Student: The target is the regulatory protein RecX from a Bacteroidota bacterium: MMPEPENSNREHTRDETGDAWLLEKLPLEITRTETQKKRSDRLSLFHKEQFLAGVSTTIADRLALHAGSILTQGLLRKIRQEEDREKAFASGYSLIAIRDHSEQEFIQKLKRRGFSDEIVQSCRRSFADKDLLNDERFAVQFAQSKFSVNGWGPSKILSALRRKGISEAIARKALEDTFQEDDATESCIQLIQKREAHFRREVDPIKRKQKVFRFLHSKGYTMDVIHASSKEIEWLC

The starting minibinder is: MPRRRKRTRAELRANLKRLVEKRLEIAKEYEKHGSPSKARKFFKRAREILDALEGDNFEELIERLFDW

The two are predicted to dock like this:
């Protein structure tokens, strides 16, 4: 049972939802509505002196709820379903506020927050339609950042994008946009030179070259690019 | 020693500026519809990104802000 939120002296039992008590009493006439003083986006519904429920003002307007309306079990369920949809959209905007997301990452995060599959997919579709989700844009930003900051090569970036749910076609296009001409070879040269003192501690030239190759391969560069890069480094010849 | 090619760095910077504009667009919609606390969240993030773009090491700052 969910009595009035404040000043209630009524004893109530709470199962999983706050509405179980109210559903048993419905239908009831809504005799008064009151905008909440601290929450202008919330409307309190009353039957005479009894508080029934708080609802979104936006949803109340959309459903034409007013004094004189009859609150039925079906109407209350519809109100709560629409409120869950509003919460999912607000949660989605909160995620997008931080950074772009892949569609898969967005879906997974909303599911972890407890929204139903139906609501999550509705939110995903709406955000995609508004260009708030765009896997192509996400993939380019991710690839450019990982290459620019972490020195990741194409293979490592491709694998990471695929784990985030980016299609192979989109991921490869992002790599083409990120790695042009000699970008990968030049990056490998810079990575080797940055770690020169480390690699040169290995005195055996064969073992030294093997260490460089393992390092660059772990960064996601291909053997052809690694070989080409190593030829430009005097202390590796 | 340069950490990044000039072209890729410029492209990343341009993409992040477009992201800022999208954030501001969303913030203005929240203000218009009476949700100023939500609007402030988007304004704050846009400011953080812009501040990072002004820094000499914006790439590392952006990686930290985004926590990919």

Tutor: Every structure and binding effect here is a computed prediction, and none is an experimental measurement.

Student: What happens in the first round, with W68F?

Tutor: Predicted affinity is far lower. Trp68, the binder's last residue, nestles among the target's Arg99, Phe138, Gln141, Phe142, Ser145 and Lys146, and hydrogen bonds to Ser145. With phenylalanine, the binder has no reliable placement. The smaller ring lacks tryptophan's NH donor, so both size and hydrogen bonding may matter. The starting design remains the running best.

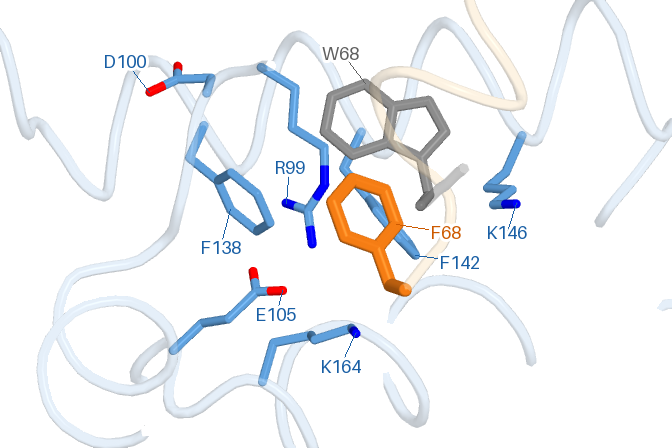
W68F near the target's Arg99, Phe138, Phe142 and Lys146, with the old side chain gray, the new one orange and target residues blue. Throughout, dashed lines are the polar contacts of just the one model drawn; the text goes by what most predictions agree on, which may be fewer bonds.

Student: And P2R together with W68F?

Tutor: This also underperforms badly in silico. The binder's Pro2 only grazes the target's Gln190, and with arginine there the complex is still uncertain. The added charge does not appear to make up for losing Trp68.

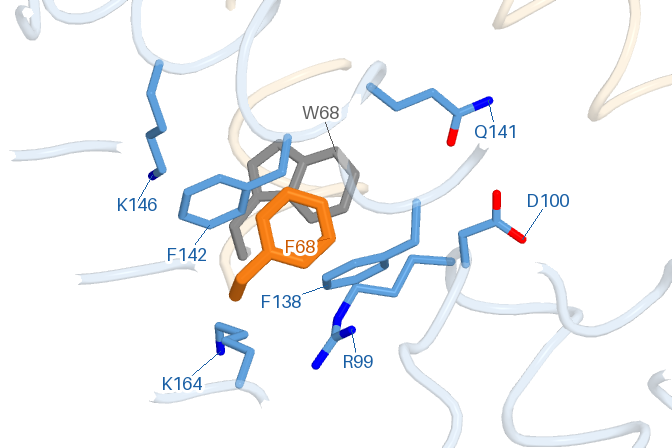
W68F beside the target's Arg99, Phe138, Gln141 and Phe142.

Student: What about T8E with E25Q?

Tutor: The predicted effect is strongly positive. Both positions lie in the binder's first helix. Thr8 rested against the target's Gln144, whereas Glu8 meets Ser148. Glu25 had no lasting contact, but neutral Gln25 lies against the target's Leu132, perhaps because an amide is easier than a charge to place beside a hydrophobic group.

The binder also shifts: its Glu11, Asn15 and Lys22 now lean on Gln144, Gln141 and Ile96 respectively, while its Arg23 leaves Ile96 and its Phe42 leaves Tyr93. This round cannot divide the credit, and both changes enter the running best.

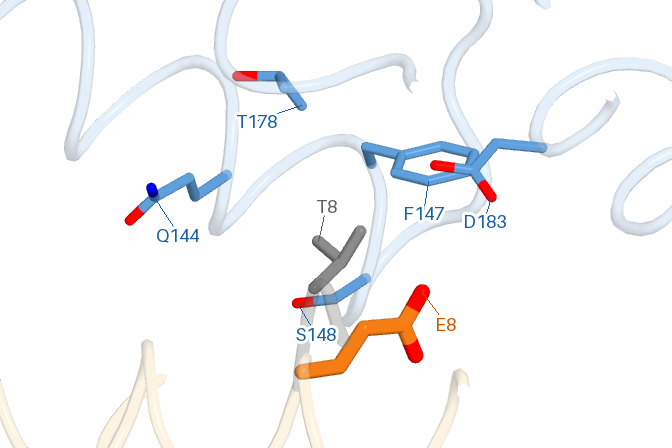
T8E with the target's Gln144, Phe147, Ser148 and Asp183.

Student: How does R7N with E29M compare with that?

Tutor: Predicted affinity is much lower. In the first helix, Arg7 lay against the target's Gln180 and formed a salt bridge with Asp183, while Glu29 touched Tyr93. The variant's position is too uncertain to read new contacts. Asparagine is short and neutral, and methionine removes a charge near the target's Lys130, so either could be responsible.

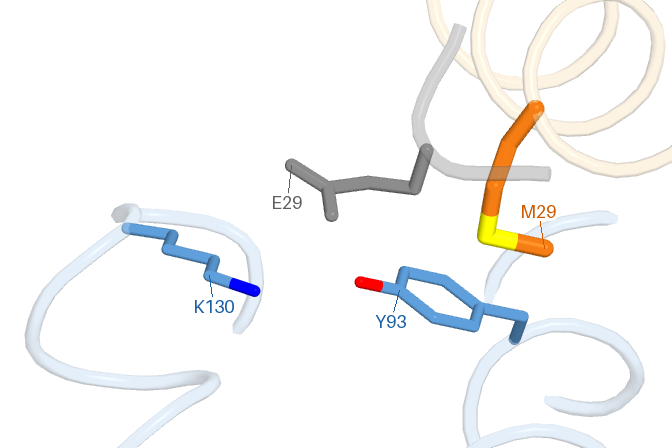
E29M next to the target's Tyr93 and Lys130.

Student: Suppose the changes are R7Y and K22H?

Tutor: They have a large negative predicted effect, with no dependable binding arrangement. Besides giving up Arg7's salt bridge, the binder loses Lys22, which lies along the target's Ile96 and Leu132 and pairs with Asp100. Lysine suits that mixed surface, with a hydrocarbon stem and a charged tip, despite the like charge of nearby Arg137. Histidine may match neither feature, though its share of the loss is unknown.

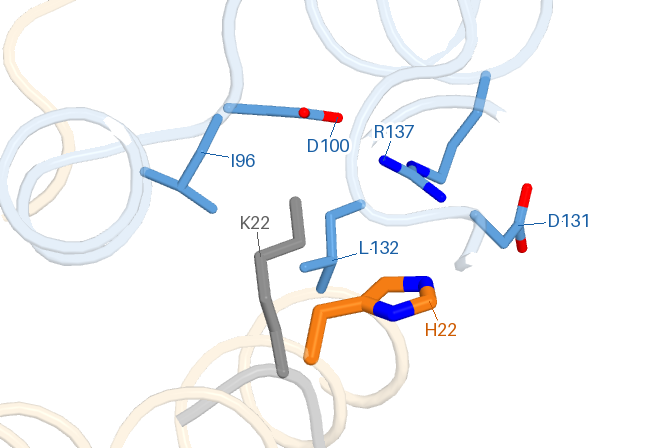
K22H among the target's Ile96, Asp100, Leu132 and Arg137.

Student: What do N15S and E29Y do?

Tutor: The pair heavily underperforms the running best in silico, and its placement is unresolved. Serine may be too short to reach the target's Gln141 as Asn15 did, while tyrosine replaces Glu29 with a bulky, neutral ring beside Tyr93. Both rounds replacing Glu29 fare poorly, but each includes another change.

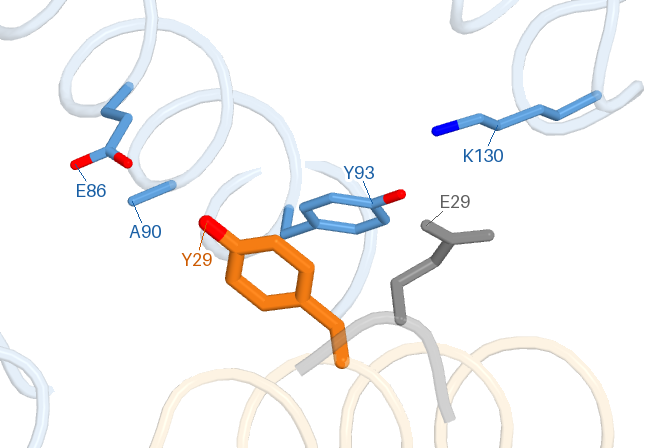
E29Y near the target's Glu86, Ala90, Tyr93 and Lys130.

Student: How about R7F with R18E?

Tutor: Predicted affinity ends up far lower. In the first helix, Arg18 sat against the target's like-charged Arg137, and Glu18 instead hydrogen bonds to Gln141, which looks helpful. But Phe7 only brushes Ser148, giving up Arg7's contacts with Gln180 and Asp183. Losing that polar attachment may outweigh any relief of repulsion, although neither change is isolated.

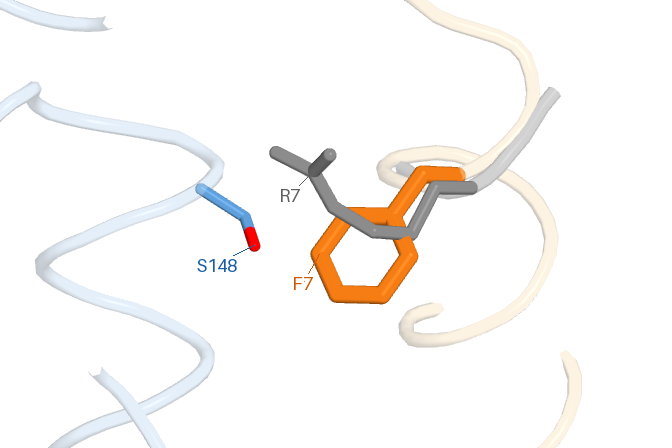
R7F near the target's Ser148, with the old binder laid onto the new pose.

Student: And I26M alone?

Tutor: The predicted effect is sharply negative. Ile26, in the first helix, fits against the target's Tyr93 and Ala97, and with methionine the binder finds no convincing position. Both are hydrophobic, so shape is the likely issue: this patch seems to prefer a compact, branched side chain to a long, flexible one.

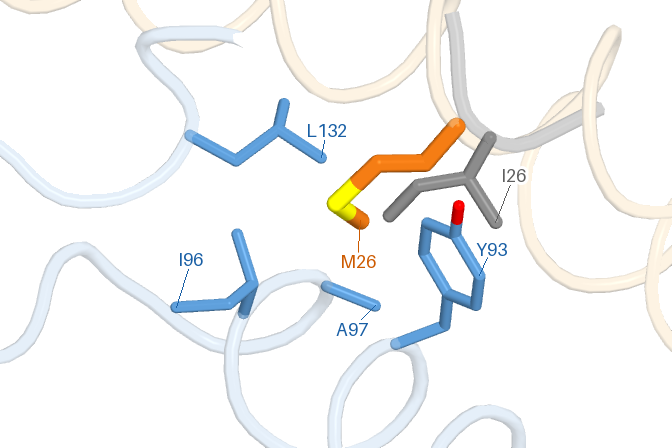
I26M amid the target's Tyr93, Ile96, Ala97 and Leu132.

Student: What comes of E8N?

Tutor: It underperforms in silico. Asn8 keeps Glu8's contact with the target's Ser148 and adds hydrogen bonds to its side chain and backbone. However, the binder's Arg7, Asn15 and Glu63 lose their respective contacts with Gln180, Gln141 and Val149, even as its Arg3 gains a salt bridge to Glu186. Better local bonding may come at the expense of the wider fit.

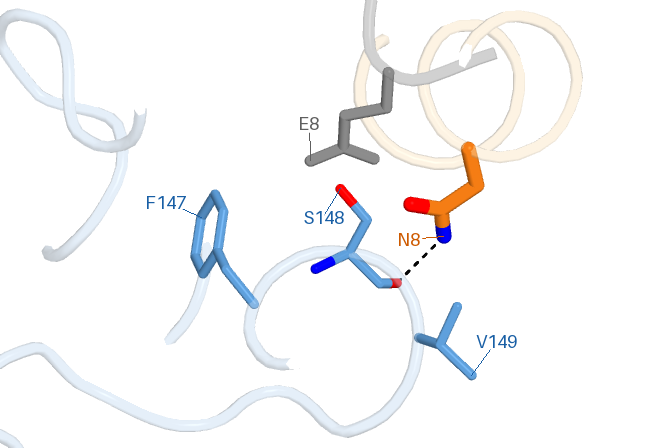
E8N alongside the target's Phe147, Ser148 and Val149.

Student: What if N15D is combined with R18Q?

Tutor: Predicted affinity is lower by a wide margin. Asn15 touched the target's Gln141, and aspartate trades its hydrogen-bond donor for a negative charge. Gln18 removes the like charge beside Arg137, but possibly useful surface contact too. Without a trustworthy model of the complex, the cause stays open.

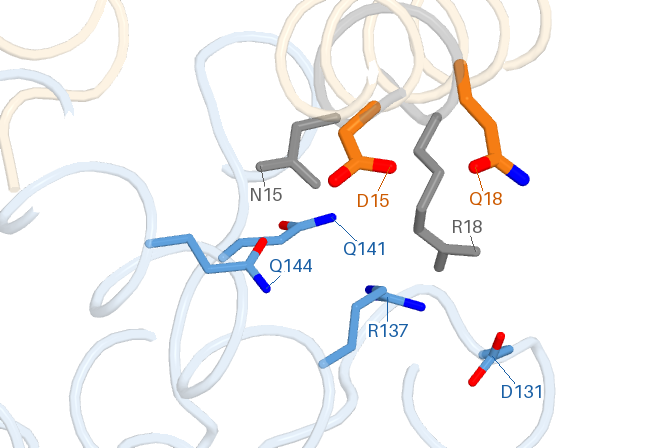
N15D and R18Q with the target's Asp131, Arg137, Gln141 and Gln144.

Student: What does restoring threonine with E8T do?

Tutor: The predicted effect is negative. Thr8 still touches the target's Ser148, and the binder's Leu19 picks up Ile98, but Arg7 parts from Gln180 and Glu63 from Val149, as with Asn8. Because Gln25 stays, this isolates a predicted contribution from Glu8, whose length or charge may help seat the helix.

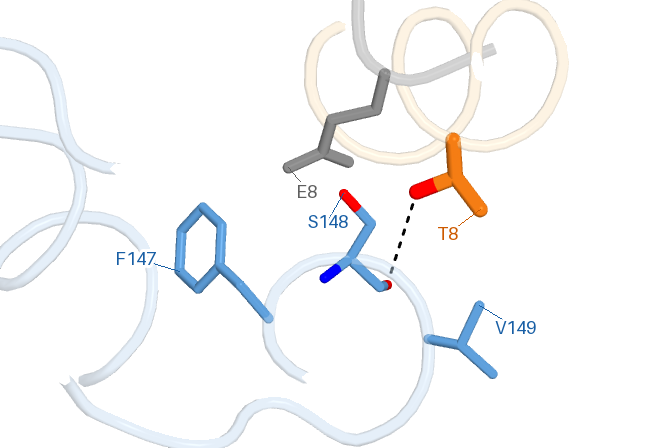
E8T by the target's Phe147, Ser148 and Val149.

Student: How do E11N and F42Y fare?

Tutor: Together they outperform the running best in silico, and both are kept. Asn11, in the first helix, touches the target's Gln144 as glutamate did. Tyr42, in the second, touches Ala97 as phenylalanine did. Elsewhere the binder's Leu19 gains Ala97 and its Glu63 loses Val149. These contacts do not clearly explain the gain or show which change supplies it.

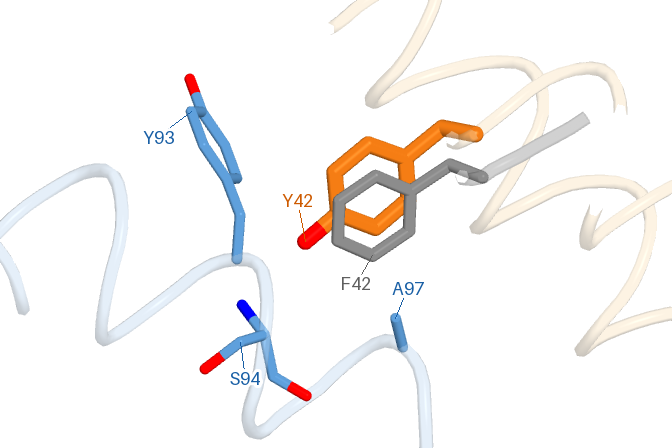
F42Y facing the target's Tyr93, Ser94 and Ala97.

Student: What about R7H on that design?

Tutor: Predicted affinity is higher, so His7 joins the running best. It stays against the target's Gln180 and replaces arginine's salt bridge to Asp183 with a hydrogen bond. The binder's Arg5 now supplies a salt bridge to Asp183, and its Glu8 gains contact with Phe147. Its Arg4 leaves Phe147, Ser187 and Gln190 to bond with the backbone of Ser148. The compact, polar ring may allow this rearrangement while keeping hold of Asp183.

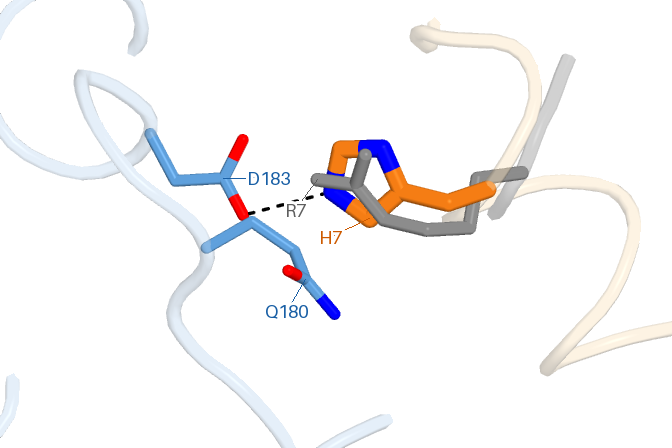
R7H with the target's Gln180 and Asp183.

Student: And F66Q?

Tutor: The predicted effect is about neutral, and the running best keeps Phe66. In the binder's tail, that ring lies against the target's Arg99, while Gln66 touches Val149 instead. The contacts may compensate for each other, suggesting that an aromatic ring is dispensable here.

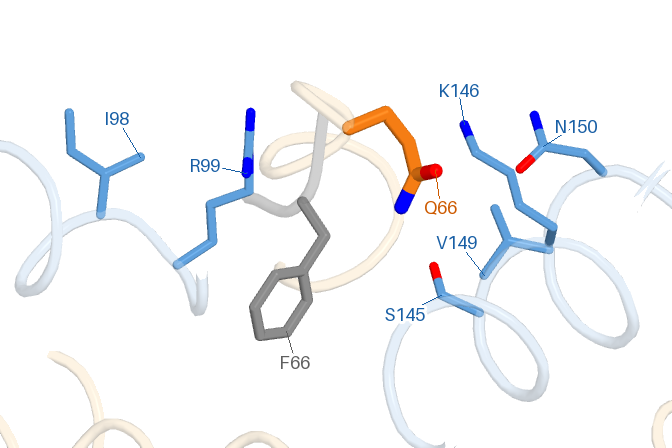
F66Q near the target's Arg99, Ser145, Lys146 and Val149.

Student: What happens with E8Y and R45M?

Tutor: That variant underperforms in silico. Glu8 touched the target's Phe147 and hydrogen bonded to Ser148, though close to the like-charged Asp183. Tyr8 lies against Ser148 and Val149 without that bond. The binder's His7 also loses Gln180 and Asp183, and its Arg5 loses the salt bridge. Position 45, in the second helix, only skims Ala97 as either arginine or methionine. Tyrosine therefore seems the likelier cause, but the pairing leaves this unproven.

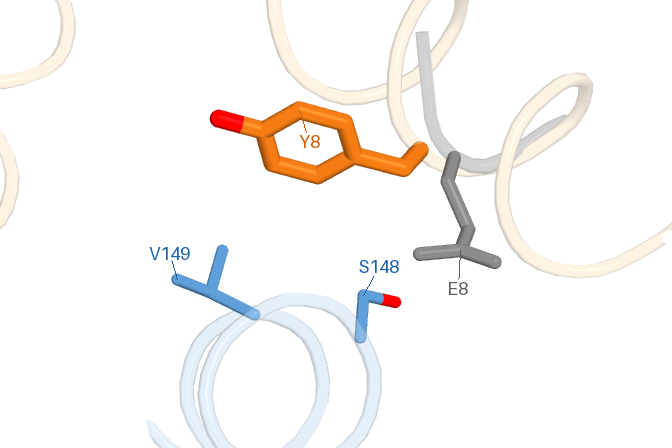
E8Y beside the target's Ser148 and Val149, with the old binder laid onto the new pose.

Student: And L12H?

Tutor: Predicted affinity is lower. Leu12, in the first helix, rests against the target's Ser148. His12 hydrogen bonds to it instead, and the binder's Glu8 loses contact with Phe147. The new bond may not repay the lost nonpolar fit and the cost of removing water from a polar ring.

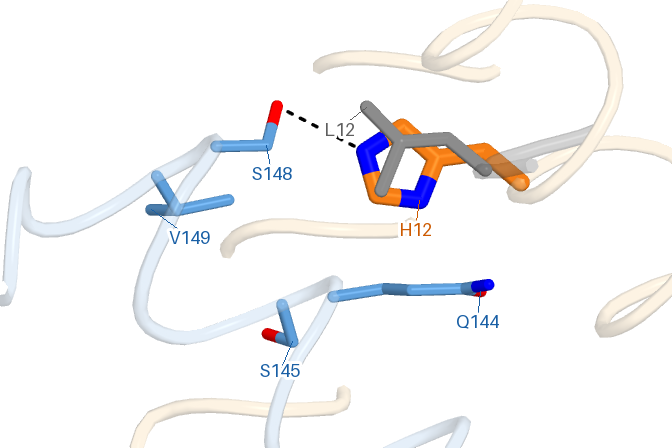
L12H among the target's Gln144, Ser145, Ser148 and Val149.

Student: Which design is best overall?

Tutor: The one carrying R7H, T8E, E11N, E25Q and F42Y. Its predicted affinity is far higher than the starting design's, and its interface is modelled with confidence: MPRRRKHERANLRANLKRLVEKRLQIAKEYEKHGSPSKARKYFKRAREILDALEGDNFEELIERLFDW

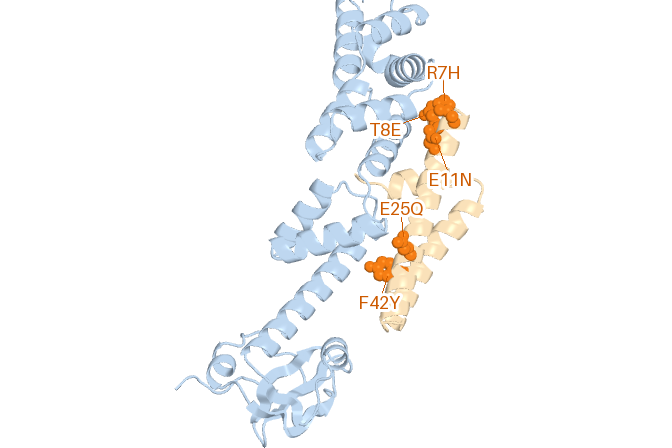
The whole final complex, with the target pale blue, the binder pale orange and side chains that differ from the start as orange spheres.

Student: So what does this target want from a binder?

Tutor: The predictions favor a large aromatic residue with a hydrogen-bond donor, Trp68, against the target's Phe138, Phe142 and Ser145, and a branched hydrophobic one, Ile26, against Tyr93 and Ala97. They also favor polar His7 at Gln180 and Asp183, with acidic Glu8 and nonpolar Leu12 at Ser148.

With less certainty, since the evidence comes from paired changes, they support keeping the binder's Lys22 opposite Asp100, Glu29 opposite Lys130, Tyr42 on Ala97, and the neutral amides Asn11, Asn15 and Gln25. Position 66 appears more tolerant.

They argue against shrinking Trp68, swapping Ile26 for flexible methionine, shortening Glu8, or gaining a local hydrogen bond at the expense of neighboring contacts.